Scientist: The target is a carboxypeptidase regulatory-like domain-containing protein from Amycolatopsis, possibly just one domain of it: MLFALEPADPDIEVLKACGYREPAVARGDERTRSITFEGASRTVVLTVTPTSGGLVRVDGWLTPPAALPVELRTPDGPVATSSDERGRFAFDQVGRGTVQLVVRDNGTTLTPSIVV

The starting design is a 93-residue minibinder: SLANLLLAFFAYLIGKAYPPGNHRLDEDDIRELLRKYIDDDEIVEEIIDALKSVPDGDELDYRYVDGRTVKATIRHREKDGEEEVIVEVEINR

This is the structural model for those sequences.
């Protein structure tokens, strides 16, 4: 007897990394890098900026804009915040390592893991 | 910073919208591009303001996973007492 195959969860969207910017020395923000993720319904931009103590700040932008719960899964555990009505969010003092963004909107949007 | 988010998104859109080669965009061209993807004029103007914060001659470099690269050089000019930006774009396959 075969187990019934369950359909893929239609409420989960997994984004793909599509491009990035590396730090630029010509500006005072020379250590910031960015990664852009895209999917069928959303594009997410993250920037990663080194801060003191070997930590980073992660800023993000959801498009289309919406105020939504967002969570960053980090080696030190999950951290939660919300985007604003223009789709912007931030996580301060993030430990370096592998992270993953989770966006909740009736369904769930995930990025691939990235190293910060 | 917000400016870095907006500039990264701008560079990403350039690569979606334009074929390989050299392009020159004035502010009208930039607004026309942005409005195809952003249904919020305040966000469009925030991106324009972020571009104006880039020093004259500085570059925004962007790389797609498929290997394409975008180099956008920001130029400033003054016309009739108003600051305008021009973006000179090079897209390589």
């Amino acid at each position: 007897m075969l187990f019934a195959l369950e359909p893929a969860d239609p409420d989960i969207e997994v984004l793909k990394a599509c491009g990035y910017r590396e730090p630029a020395v010509a500006r005072g923000d020379e250590r910031t890098r960015s990664i852009t993720f895209e999917g069928a319904s959303r594009t997410v931009v993250l920037t990663v900026t080194p801060t003191s103590g070997g930590l980073v700040r992660v800023d993000g932008w959801l498009t289309p804009p919406a105020a939504l719960p967002v969570e960053l899964r980090t080696p030190d555990g999950p951290v939660a915040t919300s985007s604003d009505e223009r789709g912007r969010f931030a996580f301060d003092q993030v430990g370096r390592g592998t992270v993953q963004l989770v966006v909740r909107d009736n369904g769930t949007t995930l990025t691939p893991s990235i190293v910060v | 910073s917000l400016a870095n988010l907006l500039l990264a998104f701008f560079a990403y859109l350039i690569g979606k919208a334009y074929p390989p080669g050299n392009h020159r965009l004035d502010e009208d061209d930039i607004r026309e591009l942005l409005r195809k993807y952003i249904d919020d004029d305040e966000i469009v103007e925030e991106i324009i303001d972020a571009l104006k914060s880039v020093p004259d001659g500085d570059e925004l470099d962007y790389r797609y996973v498929d290997g394409r690269t975008v180099k956008a050089t920001i130029r400033h000019r003054e016309k009739d007492g108003e600051e305008e930006v021009i973006v000179e774009v090079e897209i390589n396959r």

Where does it sit?

Colleague: Structures and verdicts here are all computed, not measured. Binder helix 1 lies across the target's strands, with L5 on a patch around target V45, T47, G60 and W61. Acidic residues on binder helix 3 meet target R86 and R88, while binder strand 2 and the following loop pair with the backbone of target Y20 and C18.

Scientist: Is the binder variant L7→D/E46→H stronger, weaker or unchanged?

Colleague: Much weaker, by prediction. D7 in helix 1 gains a salt bridge to target R27, but H46 in helix 3 loses the glutamate's bridges to target R86 and R88. Removing a charge beside two arginines may outweigh the gain, though either mutation could be responsible.

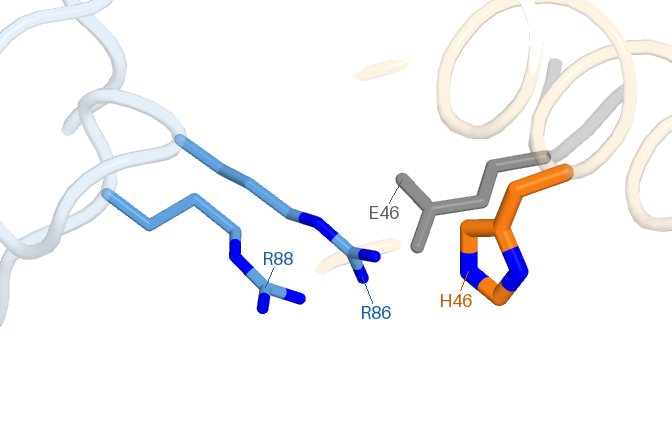
E46→H beside target R86 and R88, with the old side chain gray, the new one orange and target residues blue. Throughout, dashed lines are the polar contacts of just the one model drawn; the text goes by what most predictions agree on, which may be fewer bonds.

Scientist: What verdict would you give L5→A/E42→Q?

Colleague: Unfavourable; predicted binding goes down. Binder L5 spans the patch around target W61, whereas alanine reaches only target V45. In helix 3, Q42 replaces a salt bridge to target R86 with a hydrogen bond. Both poorer packing and the lost charge could contribute.

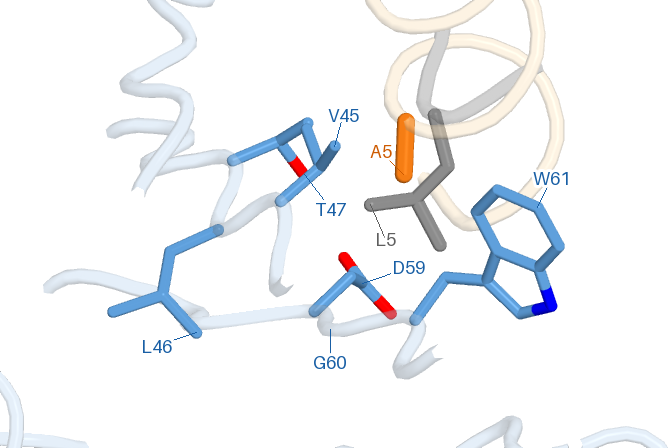
L5→A among target V45, L46, T47, D59, G60 and W61.

Scientist: Would you label F9→V/L33→F beneficial, detrimental or neutral?

Colleague: Beneficial in the model, so this becomes the working design. V9 in helix 1 keeps the phenylalanine's contacts with target V45 and W61, and position 33 in helix 2 has no stable target contact before or after. Binder K16 gains a salt bridge to target E38, and binder I38 meets target W61 as binder L6 and I43 leave it. The interface may be settling differently, but neither mutation can be credited alone.

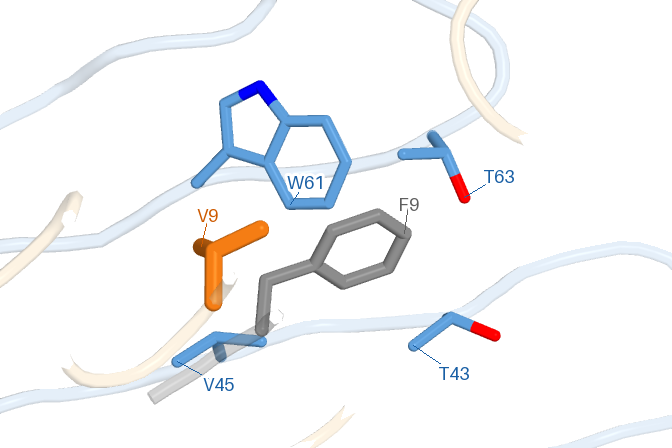
F9→V near target T43, V45, W61 and T63.

Scientist: Does L6→F/I43→S compromise binding relative to the working design?

Colleague: No, it's a predicted improvement, and both mutations carry forward. F6 in helix 1 rests against target W61 and R88, where leucine has no lasting contact. In helix 3, I43 touches target R86, while S43 meets target W61 and hydrogen-bonds to target R88. An aromatic ring suits tryptophan and arginine neighbours, and a small serine may leave it room.

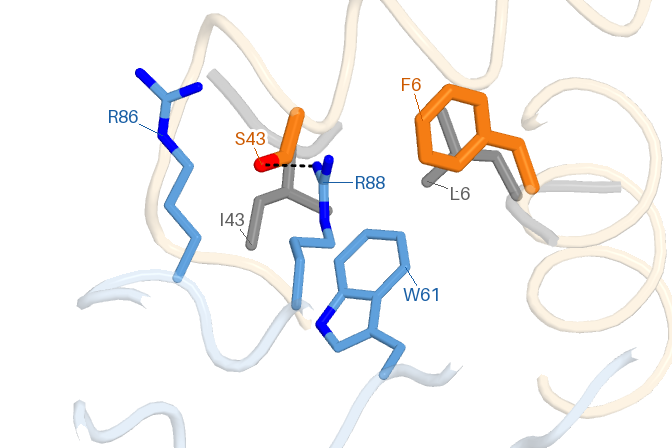
L6→F and I43→S with target W61, R86 and R88.

Scientist: Where does L5→H/Y12→L fall: stronger, weaker or no change?

Colleague: Predicted binding is far weaker. H5 keeps most of the leucine's contacts and hydrogen-bonds to target T47, but puts a polar ring on a largely nonpolar patch. Further along helix 1, L12 keeps target T36 yet loses the tyrosine's contact with target T43 and hydrogen bond to target E38. Either could be costly.

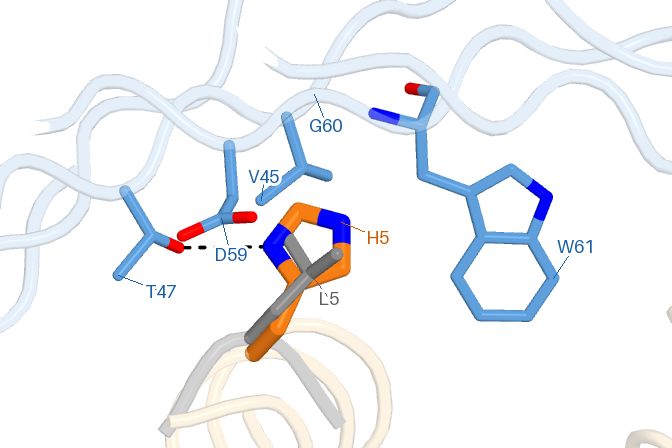
L5→H facing target V45, T47, D59, G60 and W61.

Scientist: What's the verdict on D58→E/R63→H?

Colleague: Neutral; computed binding is flat, and the working design stays. Both sit in strand 2. The longer E58 reaches target R27 for a new salt bridge. H63 loses the arginine's packing against target Y20 but keeps the backbone hydrogen bond, which needs no particular side chain.

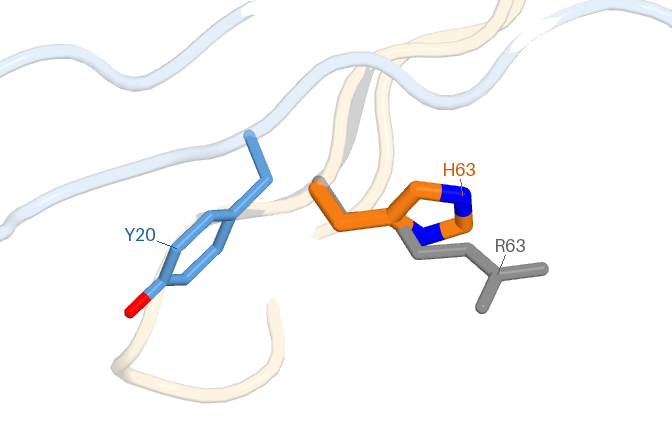
R63→H next to target Y20.

Scientist: Choose a label for N4→L/L5→P.

Colleague: Strongly detrimental, the prediction says. Leucine cannot make binder N4's side-chain hydrogen bonds to target E30 and T32, and P5 only grazes target T47 and W61 instead of covering the patch. Proline also lacks a backbone NH and may disturb helix 1.

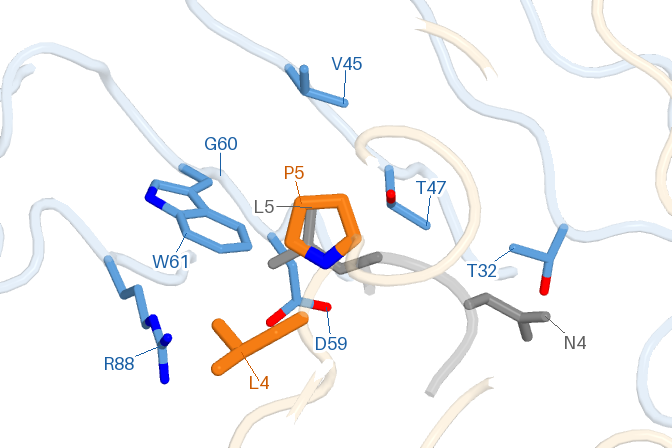
N4→L and L5→P with target residues including T32, V45, T47 and W61.

Scientist: Does D61→I/R63→H cost any binding?

Colleague: No, it's predicted to match the working design, which stays. In strand 2, position 61 trades a backbone hydrogen bond with target R21 for one with target E22. H63 keeps its hold on target Y20 and also bonds to target E22. These extra contacts bring no evident gain.

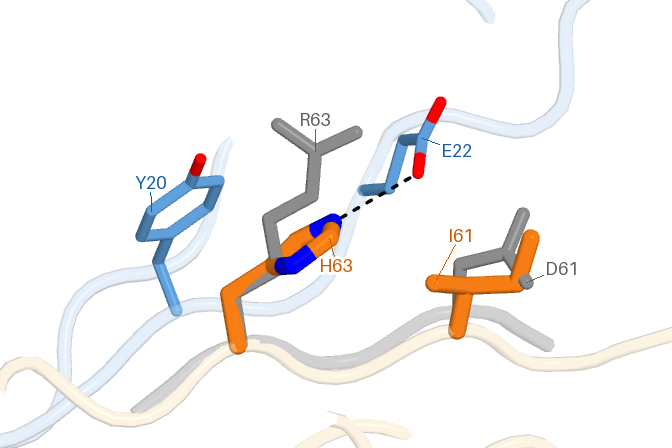
D61→I and R63→H alongside target Y20 and E22.

Scientist: Is K16→Y/E42→F a stronger binder, a weaker one or the same?

Colleague: About the same in the model, so it isn't kept. Y16 in helix 1 only brushes target E38, and F42 leans on target R86, each giving up a salt bridge. Those bridges may be dispensable, perhaps because water competes for exposed charges.

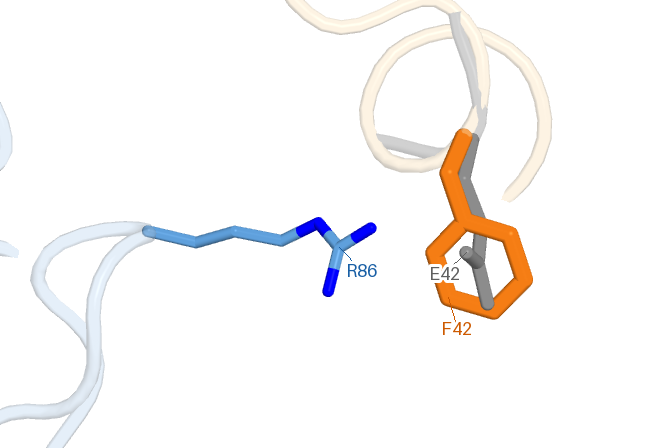
E42→F beside target R86.

Scientist: How would you judge L60→V/V65→I?

Colleague: Neutral; expected binding is level, and neither is adopted. V60 in strand 2 settles against target R21, which leucine hardly reaches. In the loop, I65 keeps its packing and backbone bond with target C18 and adds contact with target Y20. These similar nonpolar side chains seem interchangeable here.

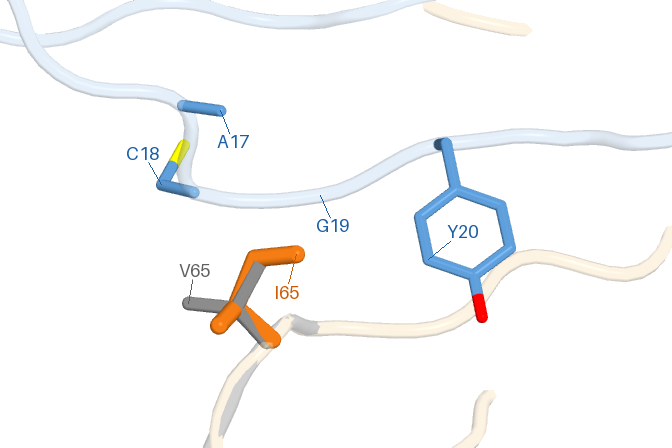
V65→I along target A17, C18, G19 and Y20.

Scientist: Which label fits E42→S/V65→I?

Colleague: Neutral by prediction, leaving the working design unchanged. I65 again adds target Y20, while S42 hydrogen-bonds to target R86 in place of the salt bridge. This also suggests that binder position 42 can do without its charge.

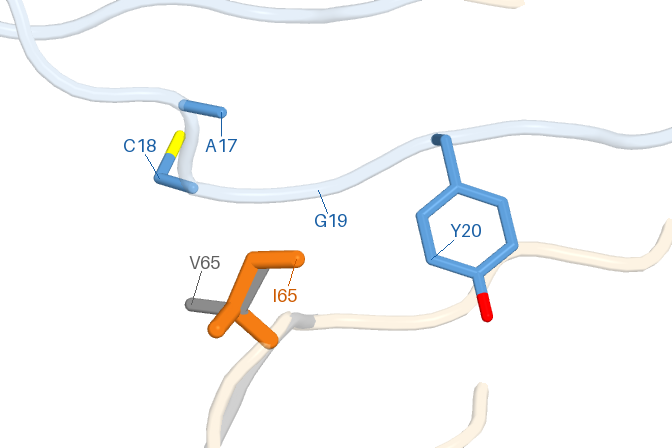
V65→I with the target strand from A17 to Y20.

Scientist: Does S43→D/E46→D compromise binding?

Colleague: Yes, predicted binding falls, although both aspartates form salt bridges with target R86 and R88. Position 43 gives up its contact with target W61, and binder E42 stops packing against target R86. Crowding acids together at the expense of packing may be a poor trade.

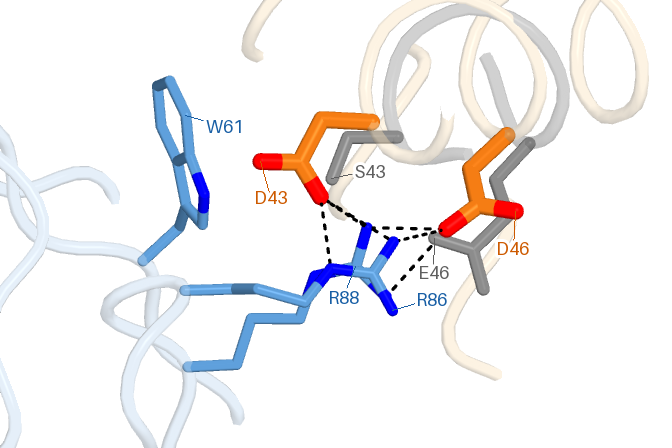
S43→D and E46→D near target W61, R86 and R88.

Scientist: Sort L5→T/I47→H: stronger, weaker or no change?

Colleague: Far weaker, as modelled. T5 touches target V45 and hydrogen-bonds to target T47, but loses target D59, G60 and W61. In helix 3, H47 only skims that tryptophan where isoleucine lies against it, and binder F6 and S43 lose it too. Uncovering the ring probably explains much of the drop.

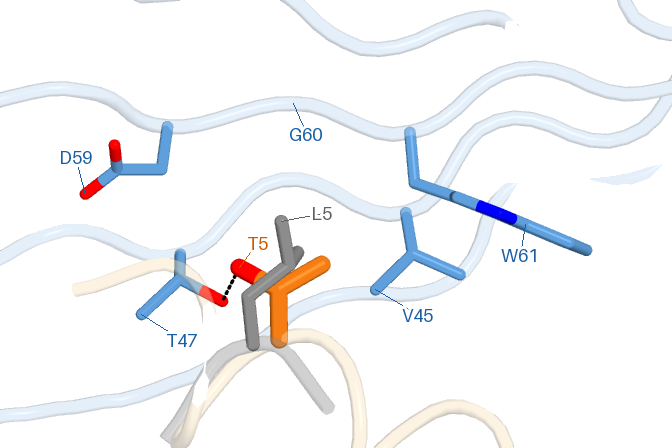
L5→T among target V45, T47, D59, G60 and W61.

Scientist: Your verdict on L5→D/K16→R?

Colleague: Unfavourable; computed binding drops sharply. R16 preserves the lysine's salt bridge to target E38, whereas D5 exchanges all the leucine's packing for hydrogen bonds to target T47. The aspartate is the likelier cause, since burying a charge on a nonpolar surface is expensive.

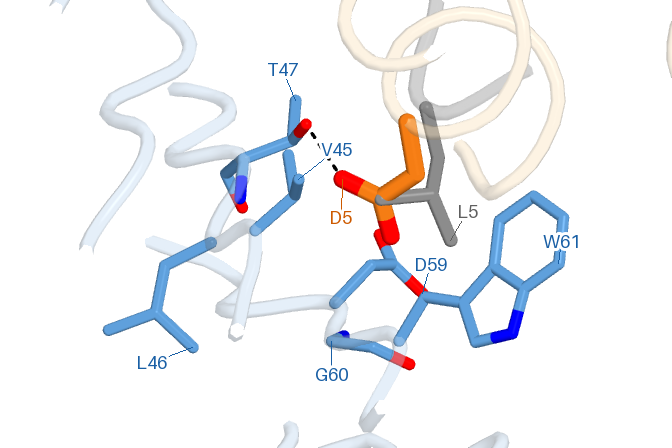
L5→D facing target V45, L46, T47, D59, G60 and W61.

Scientist: Is K16→Y/R63→F beneficial, detrimental or neutral?

Colleague: Severely detrimental in the prediction. The working design uses these positions to engage target E38 and Y20, but the variant cannot be placed reliably, so contacts don't explain the result. Binder Y16 is tolerated alongside F42, which casts suspicion on F63 or on the combination.

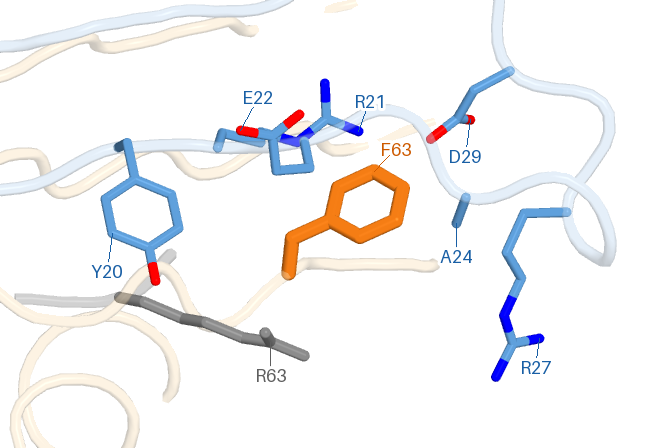
R63→F, overlaid on the working design's pose, near target Y20, R21, E22, A24, R27 and D29.

Scientist: Does E46→M/Y62→A set binding back?

Colleague: Yes, by a large predicted margin. M46 loses the salt bridge to target R88. In strand 2, Y62 covers target G19 and Y20 and hydrogen-bonds to target T36, while alanine touches only target R21. Binder F6 and S43 also slip off target W61, so both sides of the interface may be loosening.

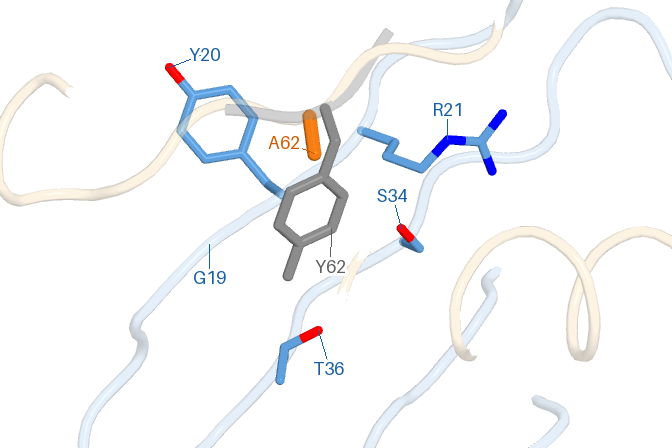
Y62→A with target G19, Y20, R21, S34 and T36.

Scientist: Does L5→A/L60→Q come out stronger, weaker or unchanged?

Colleague: Much weaker, by prediction. A5 scarcely reaches target V45, T47 and W61, and Q60's new hydrogen bond to target R21 doesn't compensate. Both variants with alanine at binder position 5 fare worse, which points to the missing leucine, although neither isolates it.

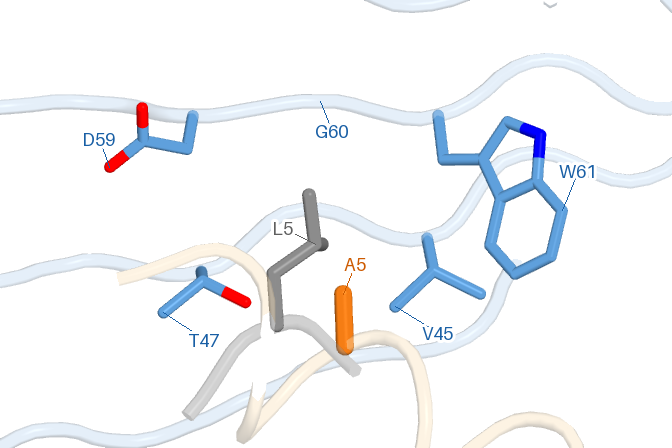
L5→A beside target V45, T47, D59, G60 and W61.

Scientist: Which design is best overall?

Colleague: The one carrying L6→F/F9→V/L33→F/I43→S, which has a confidently modelled interface and is predicted to be far better than the start: SLANLFLAVFAYLIGKAYPPGNHRLDEDDIREFLRKYIDDDESVEEIIDALKSVPDGDELDYRYVDGRTVKATIRHREKDGEEEVIVEVEINR

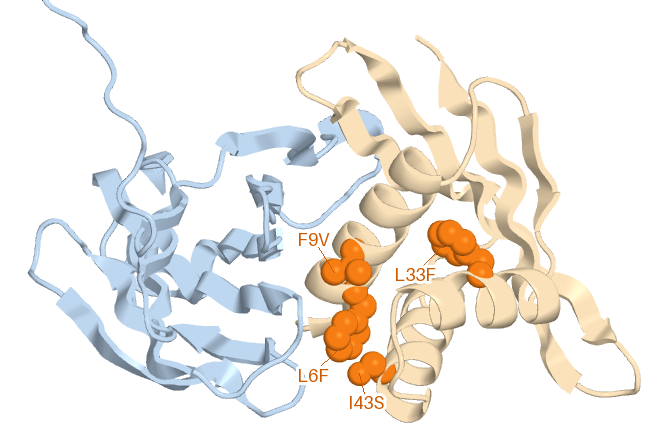
The final complex, with the target pale blue, the binder pale orange and side chains that differ from the start as orange spheres.

Scientist: So what does this target want from a binder?

Colleague: The predictions favour nonpolar cover over target V45, G60 and W61. Leucine at binder position 5 looks central: every variant replacing it does worse, though each carries a second mutation. Around it, they favour the binder's aromatic F6 together with small S43, with V9 and I47 supplying further nonpolar contact.

The favoured binder also keeps tyrosines at 12 and 62, which both pack and hydrogen-bond, polar N4, and E46 facing target R88. Binder positions 63 and 65 pair with the target's backbone, tolerating histidine and isoleucine respectively, and the charge at binder position 42 seems optional.

The predictions argue against small, polar, charged or proline residues at binder position 5, paired aspartates at 43 and 46, and Y16 combined with F63. Above all, they discourage giving up packing on target W61 for extra hydrogen bonds or salt bridges.